# Designing a minibinder against thioredoxin

The target is thioredoxin from Desulfohalobiaceae.

Target sequence: MRTGEHGAEIKDLIASGVTLLDFSASWCGPCKAVEPVIEQLSQSYAGKAVIKKIDIDQHRDLAVQMGIQSVPTLIVFKDGQEKKRLIGAQSKDALQKALDAALS

Starting binder sequence: SRRFEELLEMAREIIELLRELGLNAEELQGEFGVAVREVDGKIYIAIPQGPGWGILDADTLTEENYRIARRNLRRLLRYLREQQ

Folding the sequences together gives this model.
């Protein structure tokens, strides 16, 4: 993985369509519990939404800009607008509901 | 804030002791209820918050979170000093 992935690239990513950002950290046990759910959703929403894990240790400025105060924090965007912010580990159902709401 | 600076001072010593002792911070954070990391020269402190970890910040540090963090950092620091 390249070091120095820029927040501008992530902001371009969320600018159109539906995007789910998973703000996490390698030292965060509950973040690891969400990983299988994120993998499942990436597969089932392929072509419908972009789902991307953001490591706060590697993207400190972005995490600050987005007001990330805890991990995991999951945010759904539609066309650059924050639509839903989910604090803490989330079930697949909760994330599906948030994604489906943004897609509708 | 003076409170956040106090926490950072403890976190710096914890990081140094972990390095000196060859201990893994991730293995201890659950037991002591505090996570301490240094990334690119910046120190992060987090405490349990719901089903995750709350990241402490000087501008938003509450009295409650300060007291929890201070207690847990002191417990971890005492433990590490005893391992020397």
């Amino acid at each position: 993985m390249r070091t120095g992935e820029h927040g501008a690239e992530i902001k371009d990513l969320i600018a159109s369509g539906v995007t789910l950002l998973d703000f996490s950290a390698s030292w965060c046990g509950p973040c690891k519990a969400v990983e299988p759910v994120i993998e499942q959703l990436s597969q089932s929403y392929a072509g419908k939404a972009v789902i991307k894990k953001i490591d706060i240790d590697q993207h400190r400025d972005l995490a600050v800009q987005m007001g990330i105060q805890s991990v995991p924090t999951l945010i759904v965007f539609k066309d650059g607008q924050e639509k839903k912010r989910l604090i803490g580990a989330q079930s697949k159902d909760a994330l599906q509901k948030a994604l489906d709401a943004a897609l509708s | 804030s003076r409170r956040f600076e106090e926490l950072l001072e403890m976190a710096r010593e914890i990081i140094e002791l972990l390095r000196e002792l060859g201990l893994n911070a991730e293995e201890l954070q659950g037991e002591f209820g505090v996570a301490v990391r240094e990334v690119d020269g910046k120190i992060y402190i987090a405490i349990p918050q719901g089903p995750g970890w709350g990241i402490l910040d000087a501008d938003t540090l509450t009295e409650e979170n300060y007291r929890i963090a201070r207690r847990n950092l002191r417990r971890l620091l005492r433990y590490l000093r005893e391992q020397q």

Every structure and effect described here comes from computational prediction rather than measurement.

## Trial 1: G52Q and W53Y

Are G52Q and W53Y, in the binder's second strand, bad news for predicted binding?

Result: Yes, predicted binding suffers. Neither the starting design nor this variant docks convincingly, so contacts cannot explain why. The starting design remains the parent sequence.

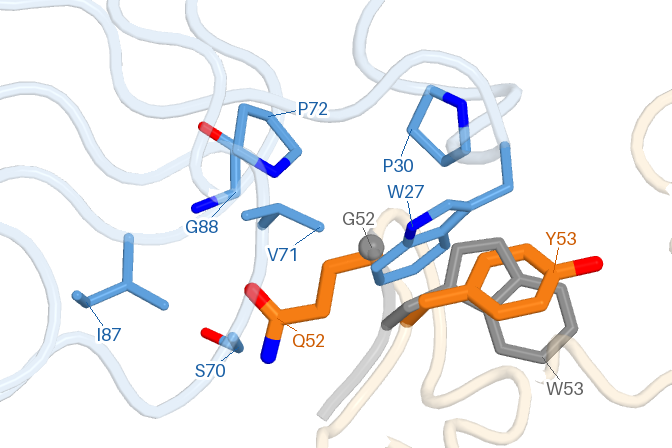
G52Q and W53Y with target W27, P30 and V71; old side chains are gray, new ones orange and target residues blue. Throughout, dashed lines are the polar contacts of just the one model drawn; the text goes by what most predictions agree on, which may be fewer bonds.

## Trial 2: Q29E

Would the Q29E variant lose grip on the target in the model?

Result: Yes, its predicted grip loosens. The change adds a negative charge to the binder's second helix, but there is still no reliable pose to interpret. It is dropped.

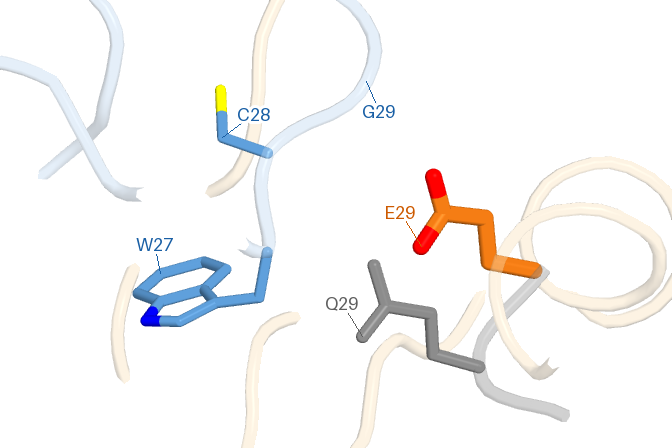
Q29E with target W27, C28 and G29.

## Trial 3: I14V, P51S, G52S and I55V

Does this variant retain less predicted affinity than the parent sequence?

Result: Yes, it is predicted to retain less. The changes touch the binder's first helix, a loop and the second strand. Docking remains uncertain, no single change can be blamed, and none is kept.

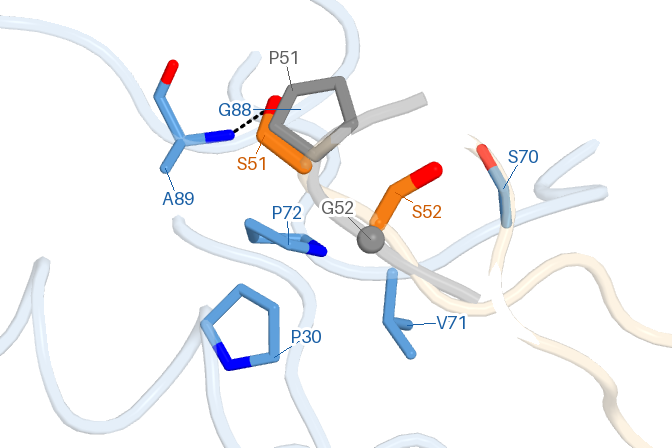
P51S and G52S with target P30, V71, G88 and A89.

## Trial 4: P51L

Would P51L be a gain or a loss for predicted binding?

Result: A predicted gain. A credible pose appears, with binder L51, in the loop before the second strand, resting against target G88 and A89 and forming a backbone hydrogen bond with A89. Replacing proline frees the backbone and supplies an NH group, which may help, although serine did not rescue the combination in trial 3. This variant becomes the parent sequence.

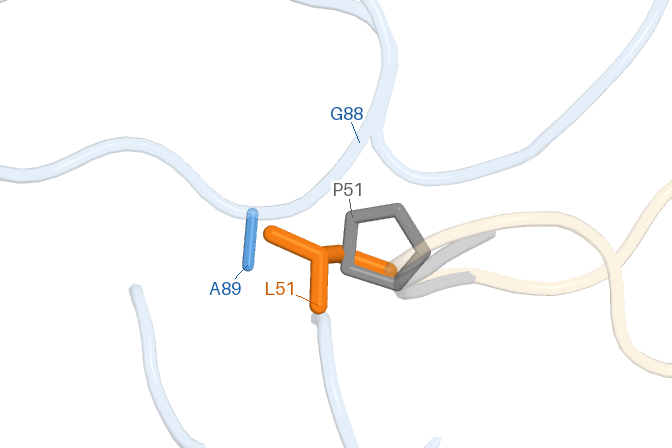
P51L with target G88 and A89.

## Trial 5: E26D, V39A, L51K and I55M

How would these changes alter the binder's modelled engagement with the target?

Result: Predicted engagement is about the same. In the binder's second helix, D26 trades a salt bridge with target K32 for a hydrogen bond to target S26. The smaller A39 only grazes target D57, while M55 reaches further, to target I56 and I68. Binder K51 keeps leucine's contacts. Gains and losses may cancel, and the parent sequence stays.

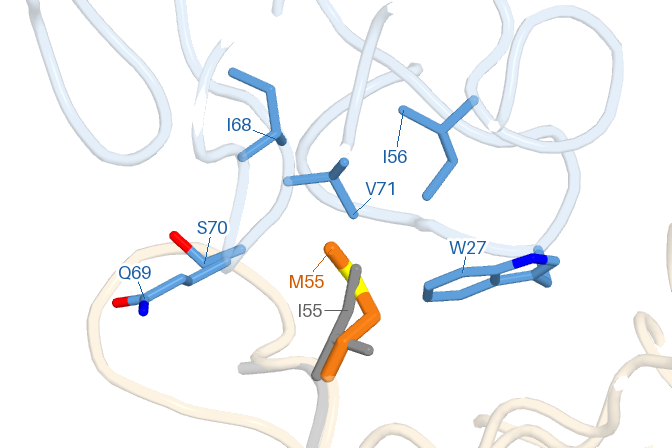
I55M with target I56, I68, Q69 and S70.

## Trial 6: W53Y

True or false: the W53Y variant is predicted to outperform the parent sequence.

Result: False, it is predicted to underperform. Binder W53 lies against target W27, C28 and P30, with a backbone hydrogen bond to target V71. With tyrosine, the pose becomes unreliable. Its polar hydroxyl may suit this largely nonpolar patch poorly. The change is dropped.

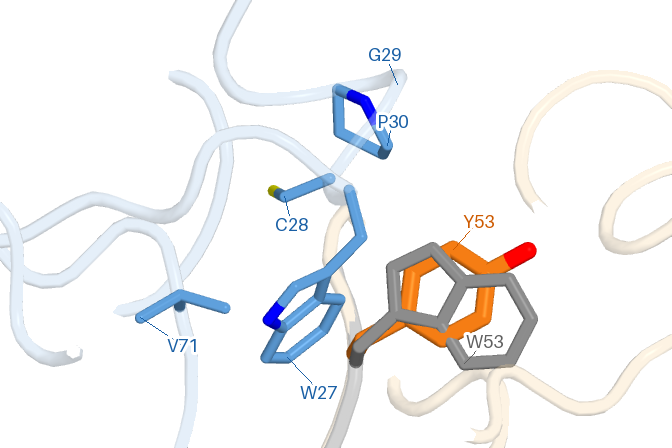
W53Y with target W27, C28, P30 and V71.

## Trial 7: L51K

Is L51K on its own bad news for predicted binding?

Result: Yes, predicted binding suffers. Leucine's contacts with target G88 and A89 give way to uncertain docking. Lysine kept those contacts in trial 5, so its effect appears to depend on the accompanying changes. L51 stays.

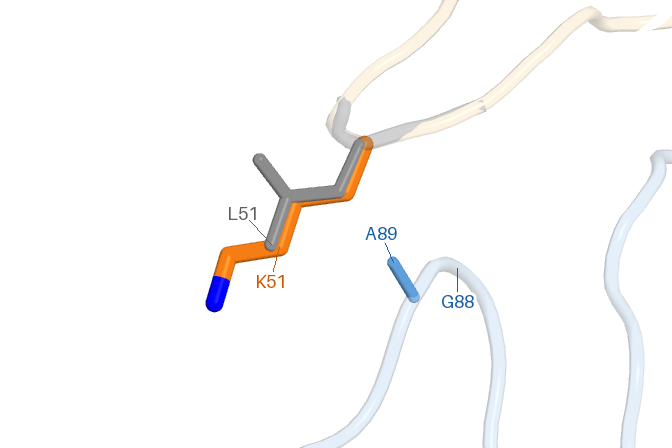
L51K with target G88 and A89.

## Trial 8: E26Y, Y44H, W53L and I55L

Would this variant lose grip on the target in the model?

Result: No, its predicted grip tightens. On the binder's second strand, L53 preserves tryptophan's contacts, and L55 adds target W27 and I56 while keeping the backbone bond to target Q69. In a binder loop, H44 leaves target R60 to meet W27 and hydrogen-bond with D57. Binder Y26 lies against target G29 and K32, without the salt bridge.

Closer packing around target W27 may contribute, but no change is isolated. All four enter the parent sequence.

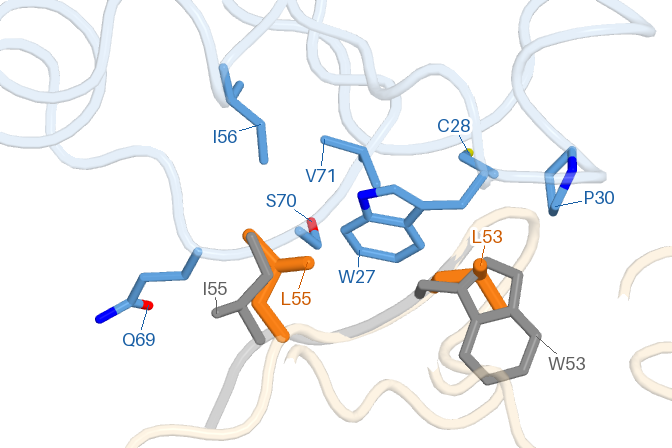
W53L and I55L with target W27, P30, I56 and Q69.

## Trial 9: Y26E, A46Y, L53N and L55F

Does this variant retain less predicted affinity than the parent sequence?

Result: Yes, it is predicted to retain far less. No dependable pose survives. Binder A46, on the first strand, and L53 and L55 all touch target W27 in the parent sequence. Two bulky rings and a polar asparagine could disrupt that cluster, though their effects cannot be separated. The set is discarded.

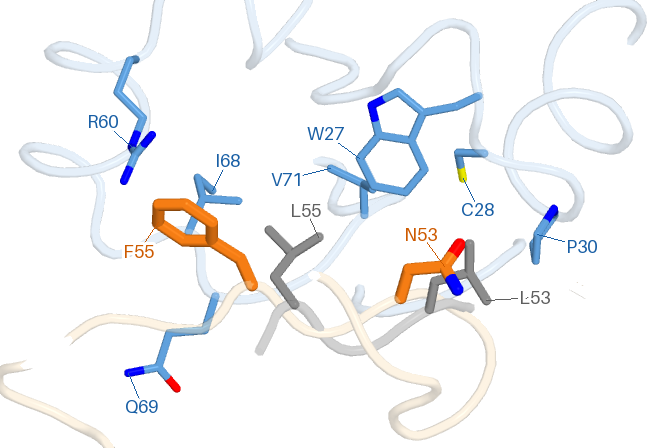
L53N and L55F with target W27, P30, Q69 and V71.

## Trial 10: Y26Q, R37V, V39E and H44Y

Would these changes be a gain or a loss for predicted binding?

Result: Neither, as predicted binding holds about level. Binder Q26 hydrogen-bonds to the backbone of target S26, V37 maintains contact with target W27, and Y44 keeps the hydrogen bond to target D57. Binder E39 brings a like charge close to D57, and L55 loses contact with target S70, possibly offsetting any benefit. The parent sequence stays.

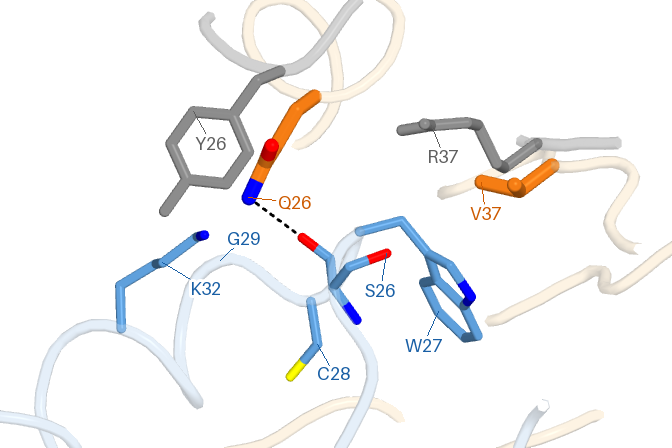
Y26Q and R37V with target S26, W27 and K32.

## Trial 11: Y26E

How would Y26E alone alter modelled engagement with the target?

Result: It strengthens predicted engagement. Where tyrosine lay against target G29 and K32, glutamate touches W27 and restores the salt bridge with K32. That charge pairing plausibly explains the gain, and the reversal suggests that trial 8 owed its improvement to its other changes. E26 is carried forward.

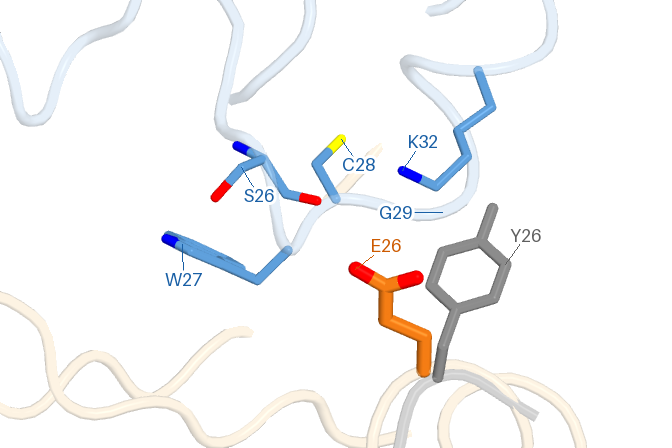
Y26E with target W27, G29 and K32.

## Trial 12: R37P and G54D

True or false: this variant is predicted to outperform the parent sequence.

Result: True, it is predicted to outperform it. Binder P37 sits against target W27, as arginine did, and D54, like glycine, only brushes target Q69 and S70. Binder E26 loses contact with W27, and binder Q29 loses two hydrogen bonds to the target backbone. The contacts do not explain the gain. Both changes are carried forward.

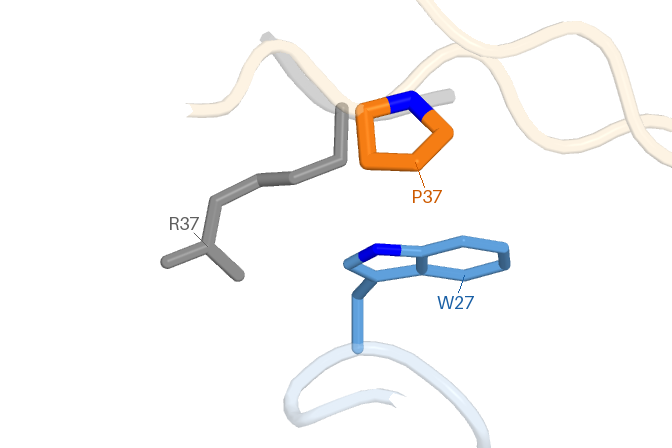
R37P with target W27.

## Trial 13: A46S and G52Q

Are A46S and G52Q bad news for predicted binding?

Result: Yes, predicted binding suffers badly. Binder S46 largely loses alanine's contact with target W27. Binder G52 lies lightly against target P30, V71, P72 and G88, whereas glutamine meets S70 and I87 instead. Binder H44 also stops packing against target D57. Either change could be responsible, and neither is kept.

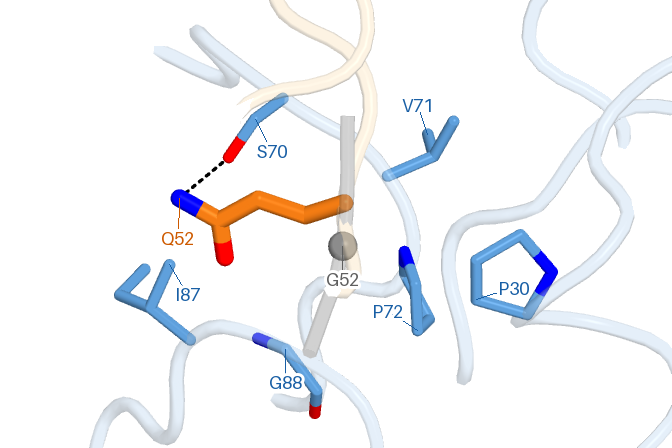
G52Q with target P30, S70, V71 and I87.

## Trial 14: P37R

Would the P37R variant lose grip on the target in the model?

Result: Yes, its predicted grip loosens. Both residues touch target W27, so proline's advantage may lie in stiffening the binder's loop. This reversal supports a role for proline in trial 12. P37 stays.

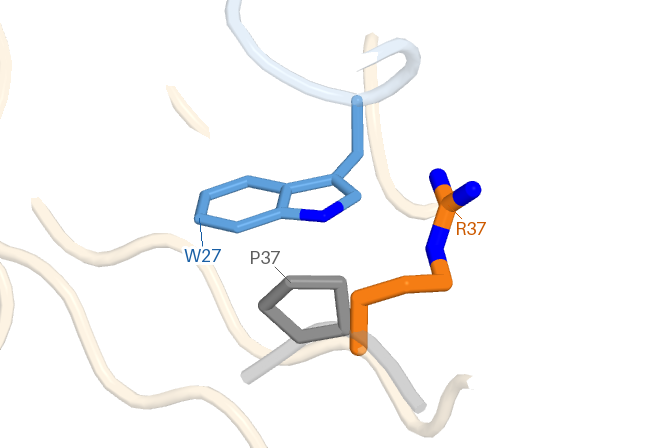
P37R with target W27.

## Trial 15: A35Q

Does the A35Q variant retain less predicted affinity than the parent sequence?

Result: No, it is predicted to retain about the same. Alanine in this binder loop makes no consistent target contact, and glutamine only skims target W27, suggesting a peripheral position. The change is not adopted.

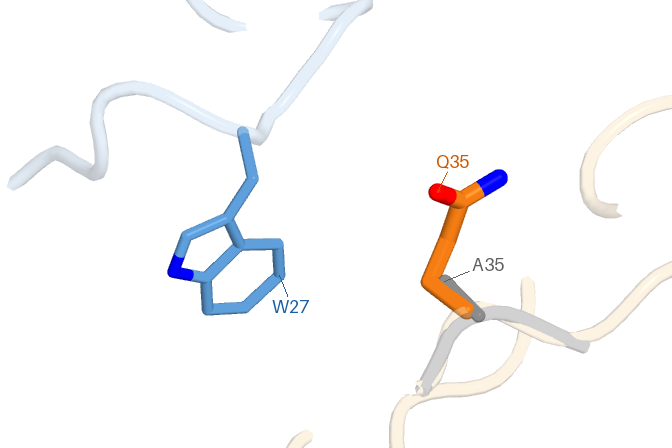
A35Q with target W27.

## Trial 16: L51D

Would L51D be a gain or a loss for predicted binding?

Result: Neither one, in the prediction. Aspartate gives up contact with target G88 but keeps both the packing and the backbone bond with A89. A nonpolar side chain therefore seems unnecessary here, although trial 7 shows that not every replacement is harmless. L51 stays.

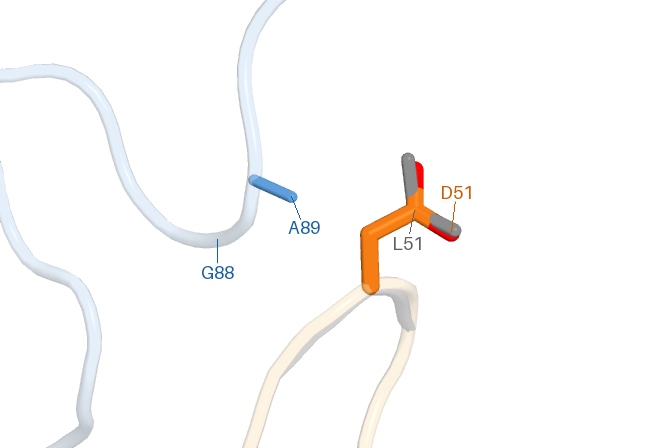
L51D with target G88 and A89.

## Trial 17: D40N, K42R, G52L and D54G

How would these changes alter modelled engagement with the target?

Result: They greatly weaken predicted engagement. The model no longer places the binder reliably. In the parent sequence, binder loop residues D40 and K42 border target R60, so removing an acid there could be unfavorable. Leucine may also crowd the space beside binder G52. The cause is unresolved, and the set is dropped.

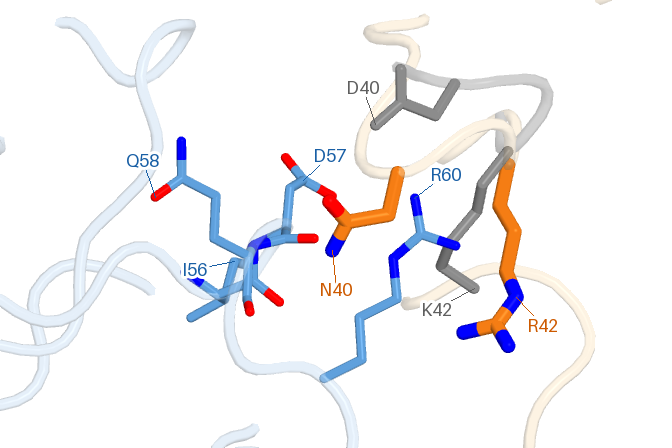
D40N and K42R with target D57 and R60, the variant overlaid on the parent sequence's pose.

## Trial 18: P37L, D40Y, L53A and D54K

True or false: this variant is predicted to outperform the parent sequence.

Result: False, it is predicted to underperform by a wide margin. Docking again becomes uncertain. Alanine removes most of the binder side chain that covers target W27, C28 and P30, while the other changes remove the loop proline and two acids. Any of these could contribute, and none is kept.

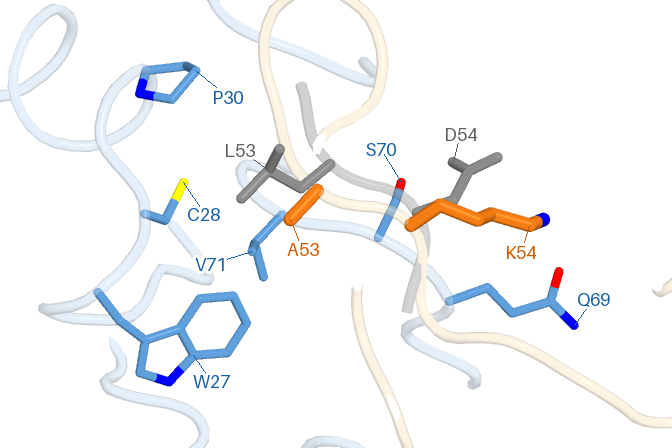
L53A and D54K with target W27, P30, Q69 and S70.

## Trial 19: G52Q

Is G52Q on its own bad news for predicted binding?

Result: Yes, predicted binding suffers badly. The binder shifts, and Q52 finds no lasting target contact. Binder K42 loses target R60, and binder A46 loses target W27. Glycine probably allows a close approach that a larger residue obstructs, consistent with the decline in every variant that replaces it. G52 stays.

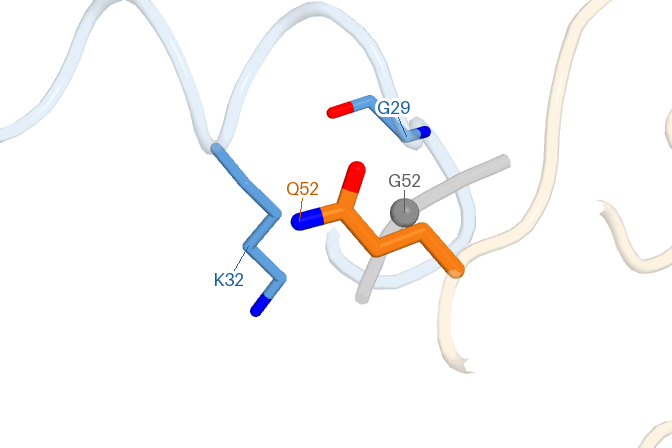
G52Q with target G29 and K32, the parent binder overlaid on the variant's pose.

## The final design

The best design comes from trial 12 and differs from the start by R37P, Y44H, P51L, W53L, G54D and I55L. Its predicted binding is far better, and its interface is modelled with confidence.

Final binder sequence: SRRFEELLEMAREIIELLRELGLNAEELQGEFGVAVPEVDGKIHIAIPQGLGLDLLDADTLTEENYRIARRNLRRLLRYLREQQ

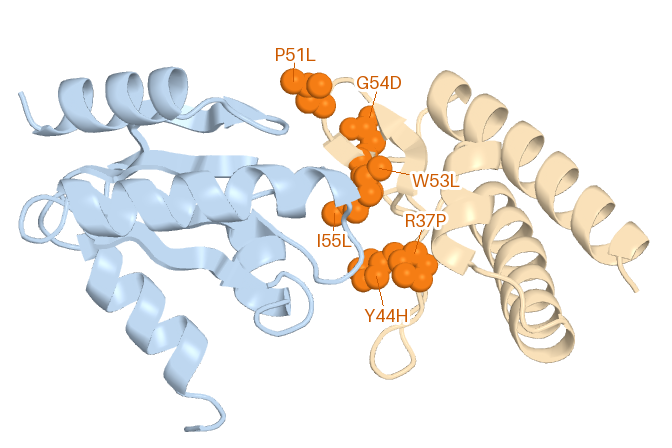
The final complex, with the target pale blue, the binder pale orange and side chains that differ from the start as orange spheres.

## What this target wants from a binder

The predictions favor a binder that surrounds target W27, here with P37, H44, A46, L53 and L55, and forms backbone hydrogen bonds from positions 51, 53 and 55 to target A89, V71 and Q69.

On the binder, they favor leucine at 53 and 55, alanine at 46, and histidine or tyrosine at 44 to hydrogen-bond with target D57, though these preferences rest on combined changes. V39 and K42 complete the interface near target D57 and R60. Single changes support glycine at 52, proline over arginine at 37, glutamate over tyrosine at 26, and leucine or aspartate at 51.

Above all, the predictions argue against enlarging binder position 52. They also disfavor proline at 51, lysine there in some sequences, and tyrosine at 53, with less direct evidence against asparagine or alanine at 53.